Client: How can a binder grip a site where charged and polar side chains, which cost energy to pull out of water, sit among greasy ones? The target is a putative thiamin/hydroxymethyl pyrimidine-binding YkoF domain protein from Prolixibacteraceae.

Target: MQVAVEISLYPLSDDFEKPVDTFLSLLANNPTIEVEPGKMSSIISGELADIMQALSQAMEEVFAQSPAVFNLKISNCCPV

Starting minibinder, 92 residues: NERYAEAGAGALLIALGATRDQVVRALVAEFISLVRAIKAHAGDDPELHYRLARRYMRQHLDFFRDDLGVSPRRIEAVRRELRAARERILAQ

Computed backbone of the complex, before any changes:
């Protein structure tokens, strides 16, 4: 099932650049999804199962470094 | 690129037909939820609490002005709204 996800990451620490860089690198290195980084969010496109697996793994790495908030929007209706 | 005007916050909503006003309201709600999370987390570090809330409020306001083109008059109204919400939540 092809979906689009918009995700924002808000680290709750002073070292907010490192968790963001970790997150974006992990997503960019995943060949099953397409990631378009932005100023306050990223757009991720691909199969729902592949995206959720990639997010689960990347979120674990971020949470190991910092408390954080993620906001997700997910739709199966986005034009591509 | 049809998927967004810029790859900024609310890009998915814009792609689904949201207006600028709808995006601003959605991001205001997200900021308020973020302040609640900051309050819950920073009870152990009040200085971090203040820095994070100020940082993310400024980030949202700058995005509204610079990337969504919200007018100066409306930015001031939104700033007052965000500041009031922050004060209520952080004072609890």

Consultant: It needs polar partners and hydrophobic cover side by side. The starting binder offers backbone hydrogen bonds to target Glu6 and Ser41, packs helices against target Tyr10 and Met40, and pairs charges with target Asp14, Lys39 and Lys73. All structures and binding effects here are computed, not measured.

Client: The first step is binder Ala9 to Arg, in the loop before helix 1. The alanine rests on target Met40 and hydrogen-bonds through its backbone to target Ser41. Can this variant out-bind the start?

Consultant: No, it is predicted to tie. Arginine keeps the Met40 contact and hydrogen-bonds to target Tyr10, but trades the Ser41 bond for a backbone bond to target Lys39. The exchanges may cancel, so alanine stays.

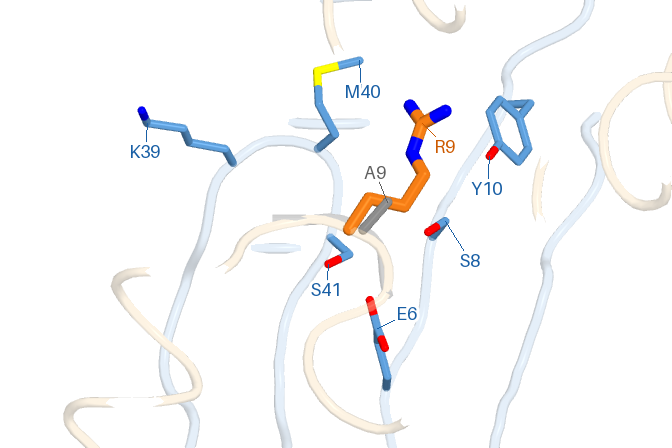
Binder Ala9 to Arg near target Tyr10, Lys39, Met40 and Ser41, with the old side chain gray, the new one orange and target residues blue. In every panel, a dashed line is a polar contact in that particular model; the text counts only contacts that most of the models share.

Client: Would you expect the opposite charge, Ala9 to Glu, to destabilise the complex?

Consultant: No, stability likely stays the same. Glutamate keeps alanine's contacts and also bonds to target Tyr10, while binder Glu30 loses its bond to target Asn71. Neither charge seems to help, and alanine remains.

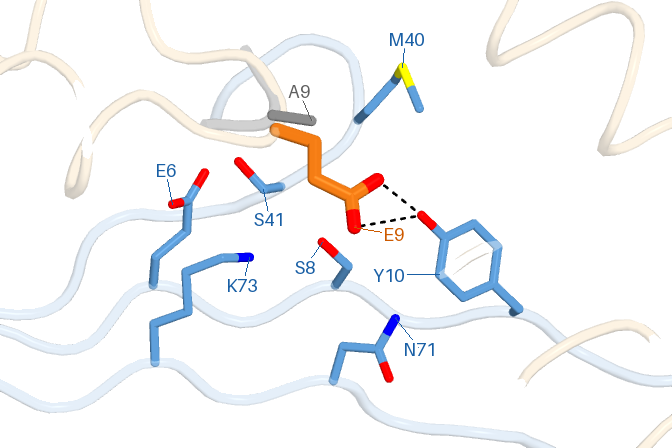
Binder Ala9 to Glu, with target Tyr10, Met40, Ser41 and Asn71.

Client: Binder Leu12, in helix 1, lies against target Glu6 and Lys73. Gain, loss or no change from Leu12 to His?

Consultant: No predicted change. Histidine also reaches target Ile74, Ser75 and Cys78, hydrogen-bonding to the serine, but binder Ala11 loses its backbone bond to target Glu6. Burying a polar ring may cost what its contacts earn. Leucine stays.

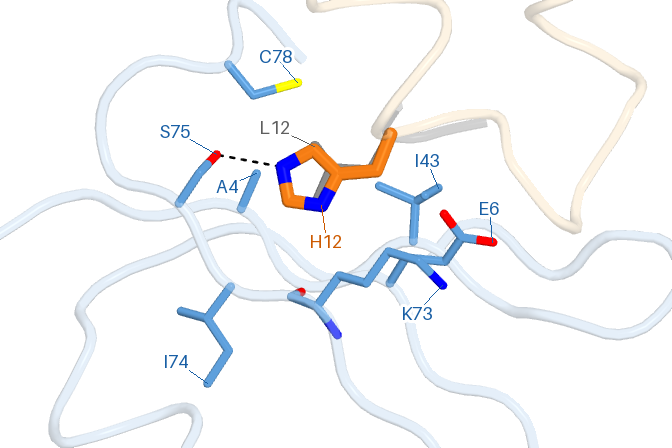
Binder Leu12 to His, with target Glu6, Lys73, Ile74, Ser75 and Cys78.

Client: Binder His60, in helix 3, touches target Tyr10 and Met40. Would His60 to Lys be a step backward?

Consultant: No, in the prediction it is more like standing still. Lysine keeps the Met40 contact and hydrogen-bonds to Tyr10, perhaps an even trade for the ring's packing. Histidine stays.

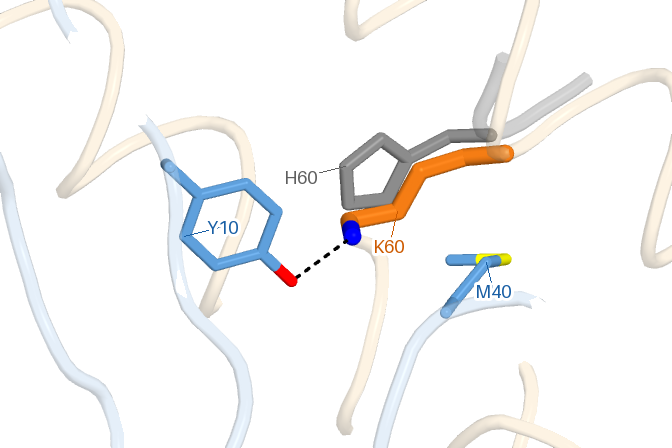
Binder His60 to Lys, with target Tyr10 and Met40.

Client: Further along that helix, binder Phe63 leans on target Met40. Tighter or looser binding after Phe63 to His?

Consultant: Tighter, as modelled, and this becomes the working design. Histidine still touches Met40. Elsewhere, binder Arg55 gains a bond to the target Ser13 backbone, and binder Ala7 loses its bond to target Lys39. A smaller, more polar ring may suit this spot, though the contacts don't establish why.

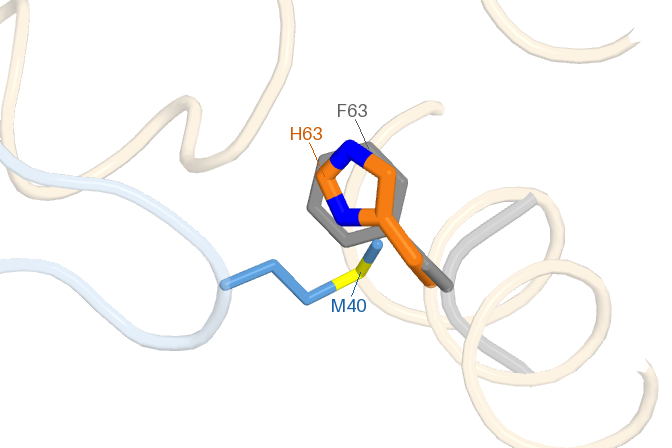
Binder Phe63 to His, with target Met40.

Client: Binder Arg86, in helix 4, makes no lasting contact with the target. Does Arg86 to Ile strengthen or weaken the complex?

Consultant: It is predicted to strengthen it, so Ile86 joins His63 in the working design. Isoleucine is also clear of the target, and binder Leu52 comes off target Ser13. The contacts don't explain the gain; an effect on the binder's own fold is possible.

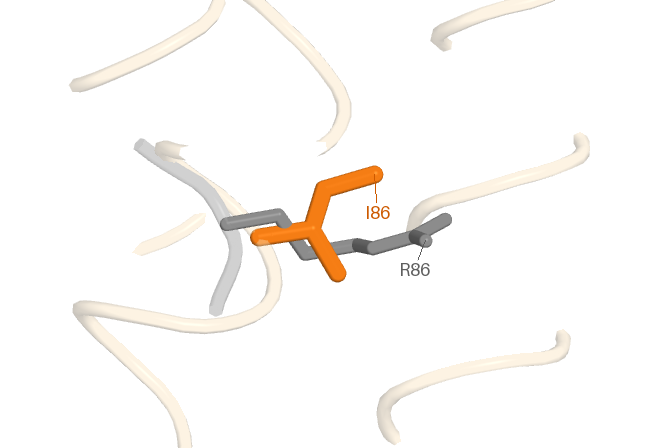
Binder Arg86 to Ile, with no target residue close enough to draw.

Client: Binder Leu48, in helix 3, also lacks a steady contact. Can Leu48 to Arg out-bind the working design?

Consultant: No, the prediction is a tie. Arginine only grazes target Asp14, and binder His41 lets go of target Leu12 and Pro67. Opposite charges that hardly meet probably offer little, so leucine stays.

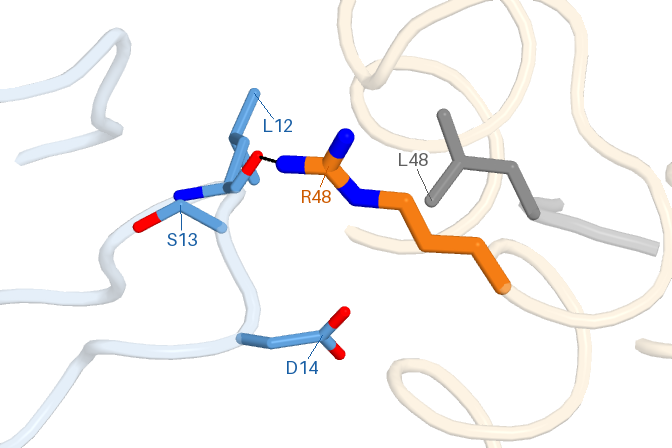
Binder Leu48 to Arg, with target Leu12, Ser13 and Asp14.

Client: Binder Ala37, in helix 2, just brushes target Leu12 and Val69. Would you expect Ala37 to Pro to destabilise the complex?

Consultant: Yes, it is likely destabilised, and alanine stays. Proline does settle against Val69, but it lacks the backbone NH that a helix uses for hydrogen bonding. Strain in helix 2 probably outweighs the extra packing.

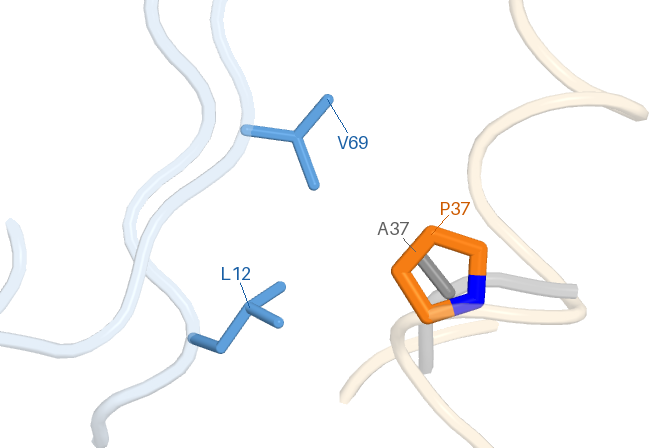
Binder Ala37 to Pro, with target Leu12 and Val69.

Client: Binder Glu2, in the opening loop, skims target Glu36. Gain, loss or no change from Glu2 to Asn?

Consultant: No change is predicted. Asparagine is just as loosely in touch, so there was presumably little repulsion between the acids to relieve. Glutamate remains.

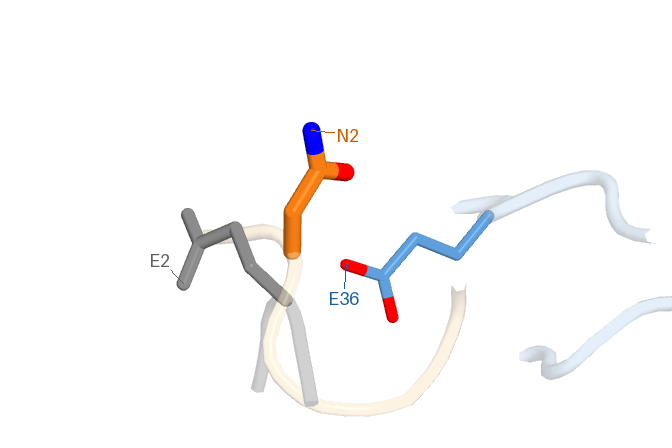
Binder Glu2 to Asn, with target Glu36.

Client: Binder Leu16, in helix 1, sits against target Cys77. Would Leu16 to Gly be a step backward?

Consultant: No, the modelled binding holds level. Glycine gives up that contact, while binder Leu12 picks up target Ala4 and Val5, which may compensate. Binder Ala42 also replaces His41 against target Leu12. The working design keeps Leu16.

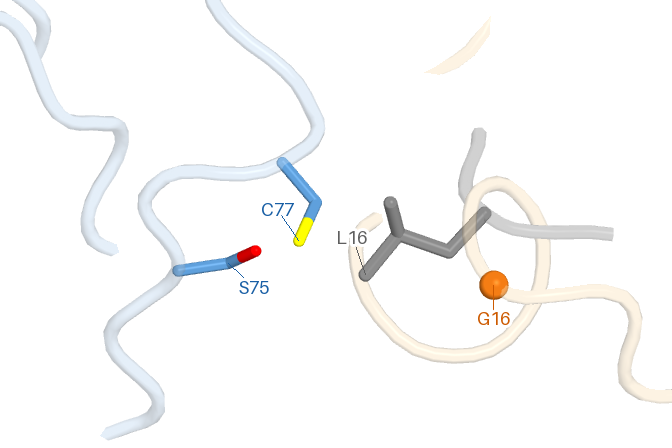
Binder Leu16 to Gly, with target Ser75 and Cys77.

Client: Binder Arg55, in helix 3, lies on target Phe16. Tighter or looser after Arg55 to His?

Consultant: Neither, really, in the prediction. Histidine lies on Phe16 too, suggesting that either flat group can cover the ring. Arginine stays.

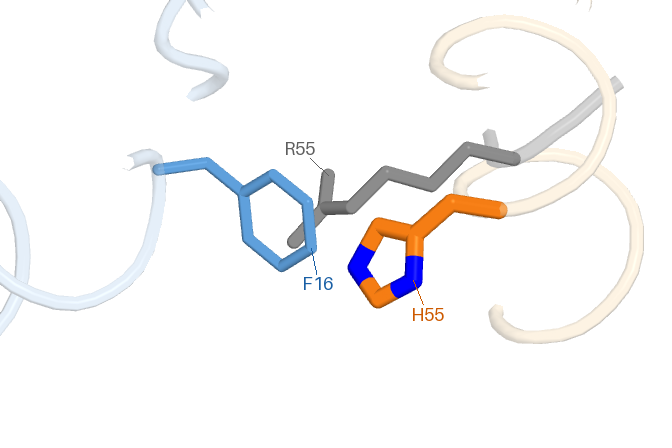
Binder Arg55 to His, with target Phe16.

Client: Binder His63 touches target Met40. With Ile86 now present, does His63 to Phe strengthen or weaken the complex?

Consultant: It weakens the modelled complex, so histidine stays. Phenylalanine touches Met40 as well, and binder Gly8 regains a backbone bond to target Ser41. The contacts again give no explanation, but the preference for histidine holds in both directions.

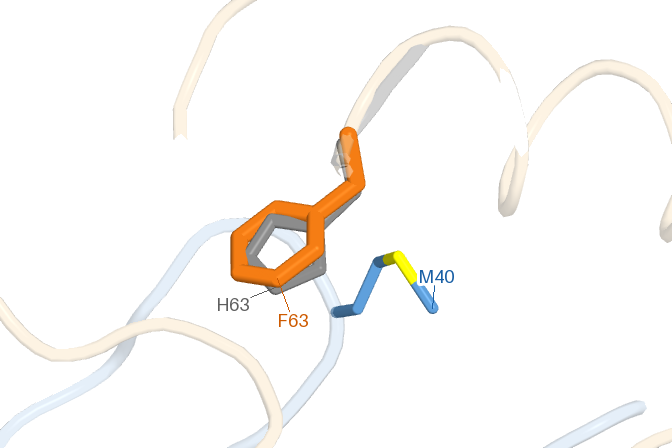
Binder His63 to Phe, with target Met40.

Client: In the working design, binder Ala9 rests on target Met40 and forms a backbone bond with target Lys39. Can Ala9 to Pro out-bind it?

Consultant: Yes, it is predicted to, and Pro9 is carried forward. Proline exchanges those contacts for packing on target Ser41, to which binder Gly8 now bonds. Binder Leu16 reaches target Ser75, and binder Ala42 takes over from His41 at target Leu12. Proline may hold the loop in a useful shape, which would explain why flexible arginine and glutamate brought no gain.

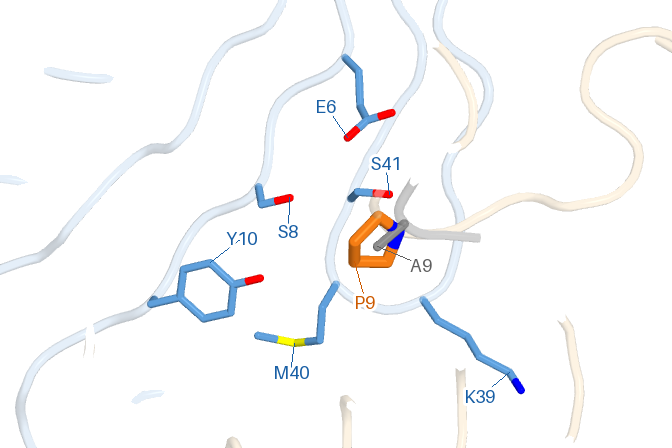
Binder Ala9 to Pro, with target Lys39, Met40 and Ser41.

Client: Next door is binder Gly8, with that backbone bond to target Ser41. Would you expect Gly8 to Ala to destabilise the complex?

Consultant: Yes, it likely does, and glycine stays. The Ser41 bond survives and binder His41 regains its contacts, but binder Leu16 leaves target Ser75 and binder Glu30 loses its bond to target Asn71. The loop may need backbone angles that glycine adopts more easily.

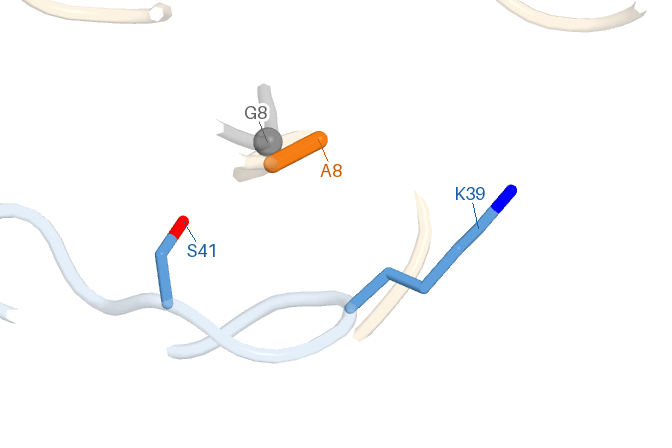
Binder Gly8 to Ala, with target Lys39 and Ser41.

Client: Binder His60 now packs against target Tyr10. Gain, loss or no change from His60 to Phe?

Consultant: No computed change, so histidine remains. Phenylalanine covers both Tyr10 and target Met40, while binder Glu30 shifts its hydrogen bond from target Asn71 to Tyr10. With lysine also tying, position 60 seems tolerant of varied chemistry.

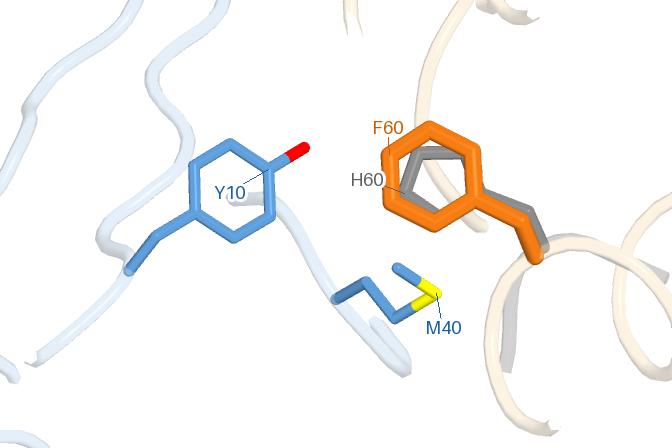
Binder His60 to Phe, with target Tyr10 and Met40.

Client: Binder Asp67, in helix 3, forms a salt bridge with target Lys39. Would Asp67 to His be a step backward?

Consultant: No, predicted binding stays about where it is. Histidine makes no steady contact, so the bridge may be worth little, as is common when water competes for both charges. Aspartate stays.

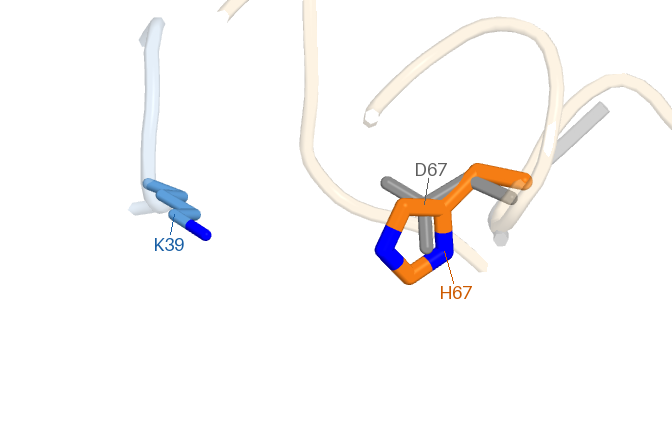
Binder Asp67 to His, with target Lys39.

Client: Which design comes out best overall?

Consultant: The one combining the mutations Phe63 to His, Arg86 to Ile and Ala9 to Pro. It is predicted to bind far better than the start, with a confidently modelled interface.

Final binder: NERYAEAGPGALLIALGATRDQVVRALVAEFISLVRAIKAHAGDDPELHYRLARRYMRQHLDHFRDDLGVSPRRIEAVRRELRAAIERILAQ

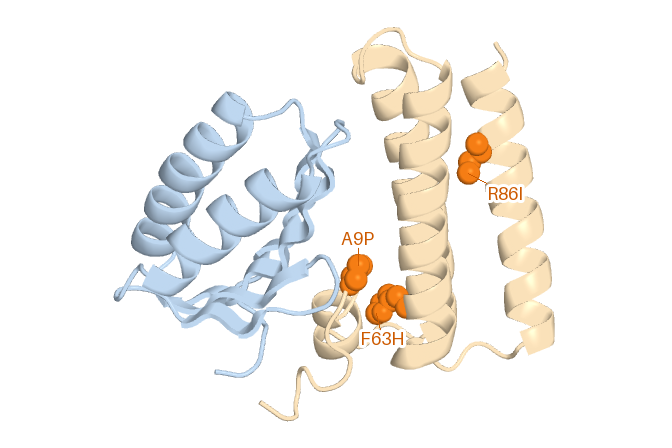
The whole final complex, with the target pale blue, the binder pale orange and side chains that differ from the start as orange spheres.

Client: So what does this target want from a binder?

Consultant: The predictions favor a loop and helix start that present backbone to target Ser41 and Glu6, with glycine at binder position 8 and proline at 9. Around that, binder Leu12 and Leu13 pack on target Lys73, binder Leu34 and Tyr56 on target Tyr10, and binder Leu52 on target Leu12. Binder Glu30 pairs with target Lys73, and binder Arg51 with target Asp14. Of these surrounding residues only binder Leu12 was varied, so their importance is inferred from the structure.

Histidine is favored over phenylalanine at binder position 63, although it has no steady target contact in the final model, and isoleucine over arginine at 86, away from the interface. Binder positions 2, 12, 16, 48, 55, 60 and 67 tolerate the replacements tried. The predictions argue against proline at 37 within helix 2, alanine at 8 beside Pro9, and assuming that an added contact means tighter binding.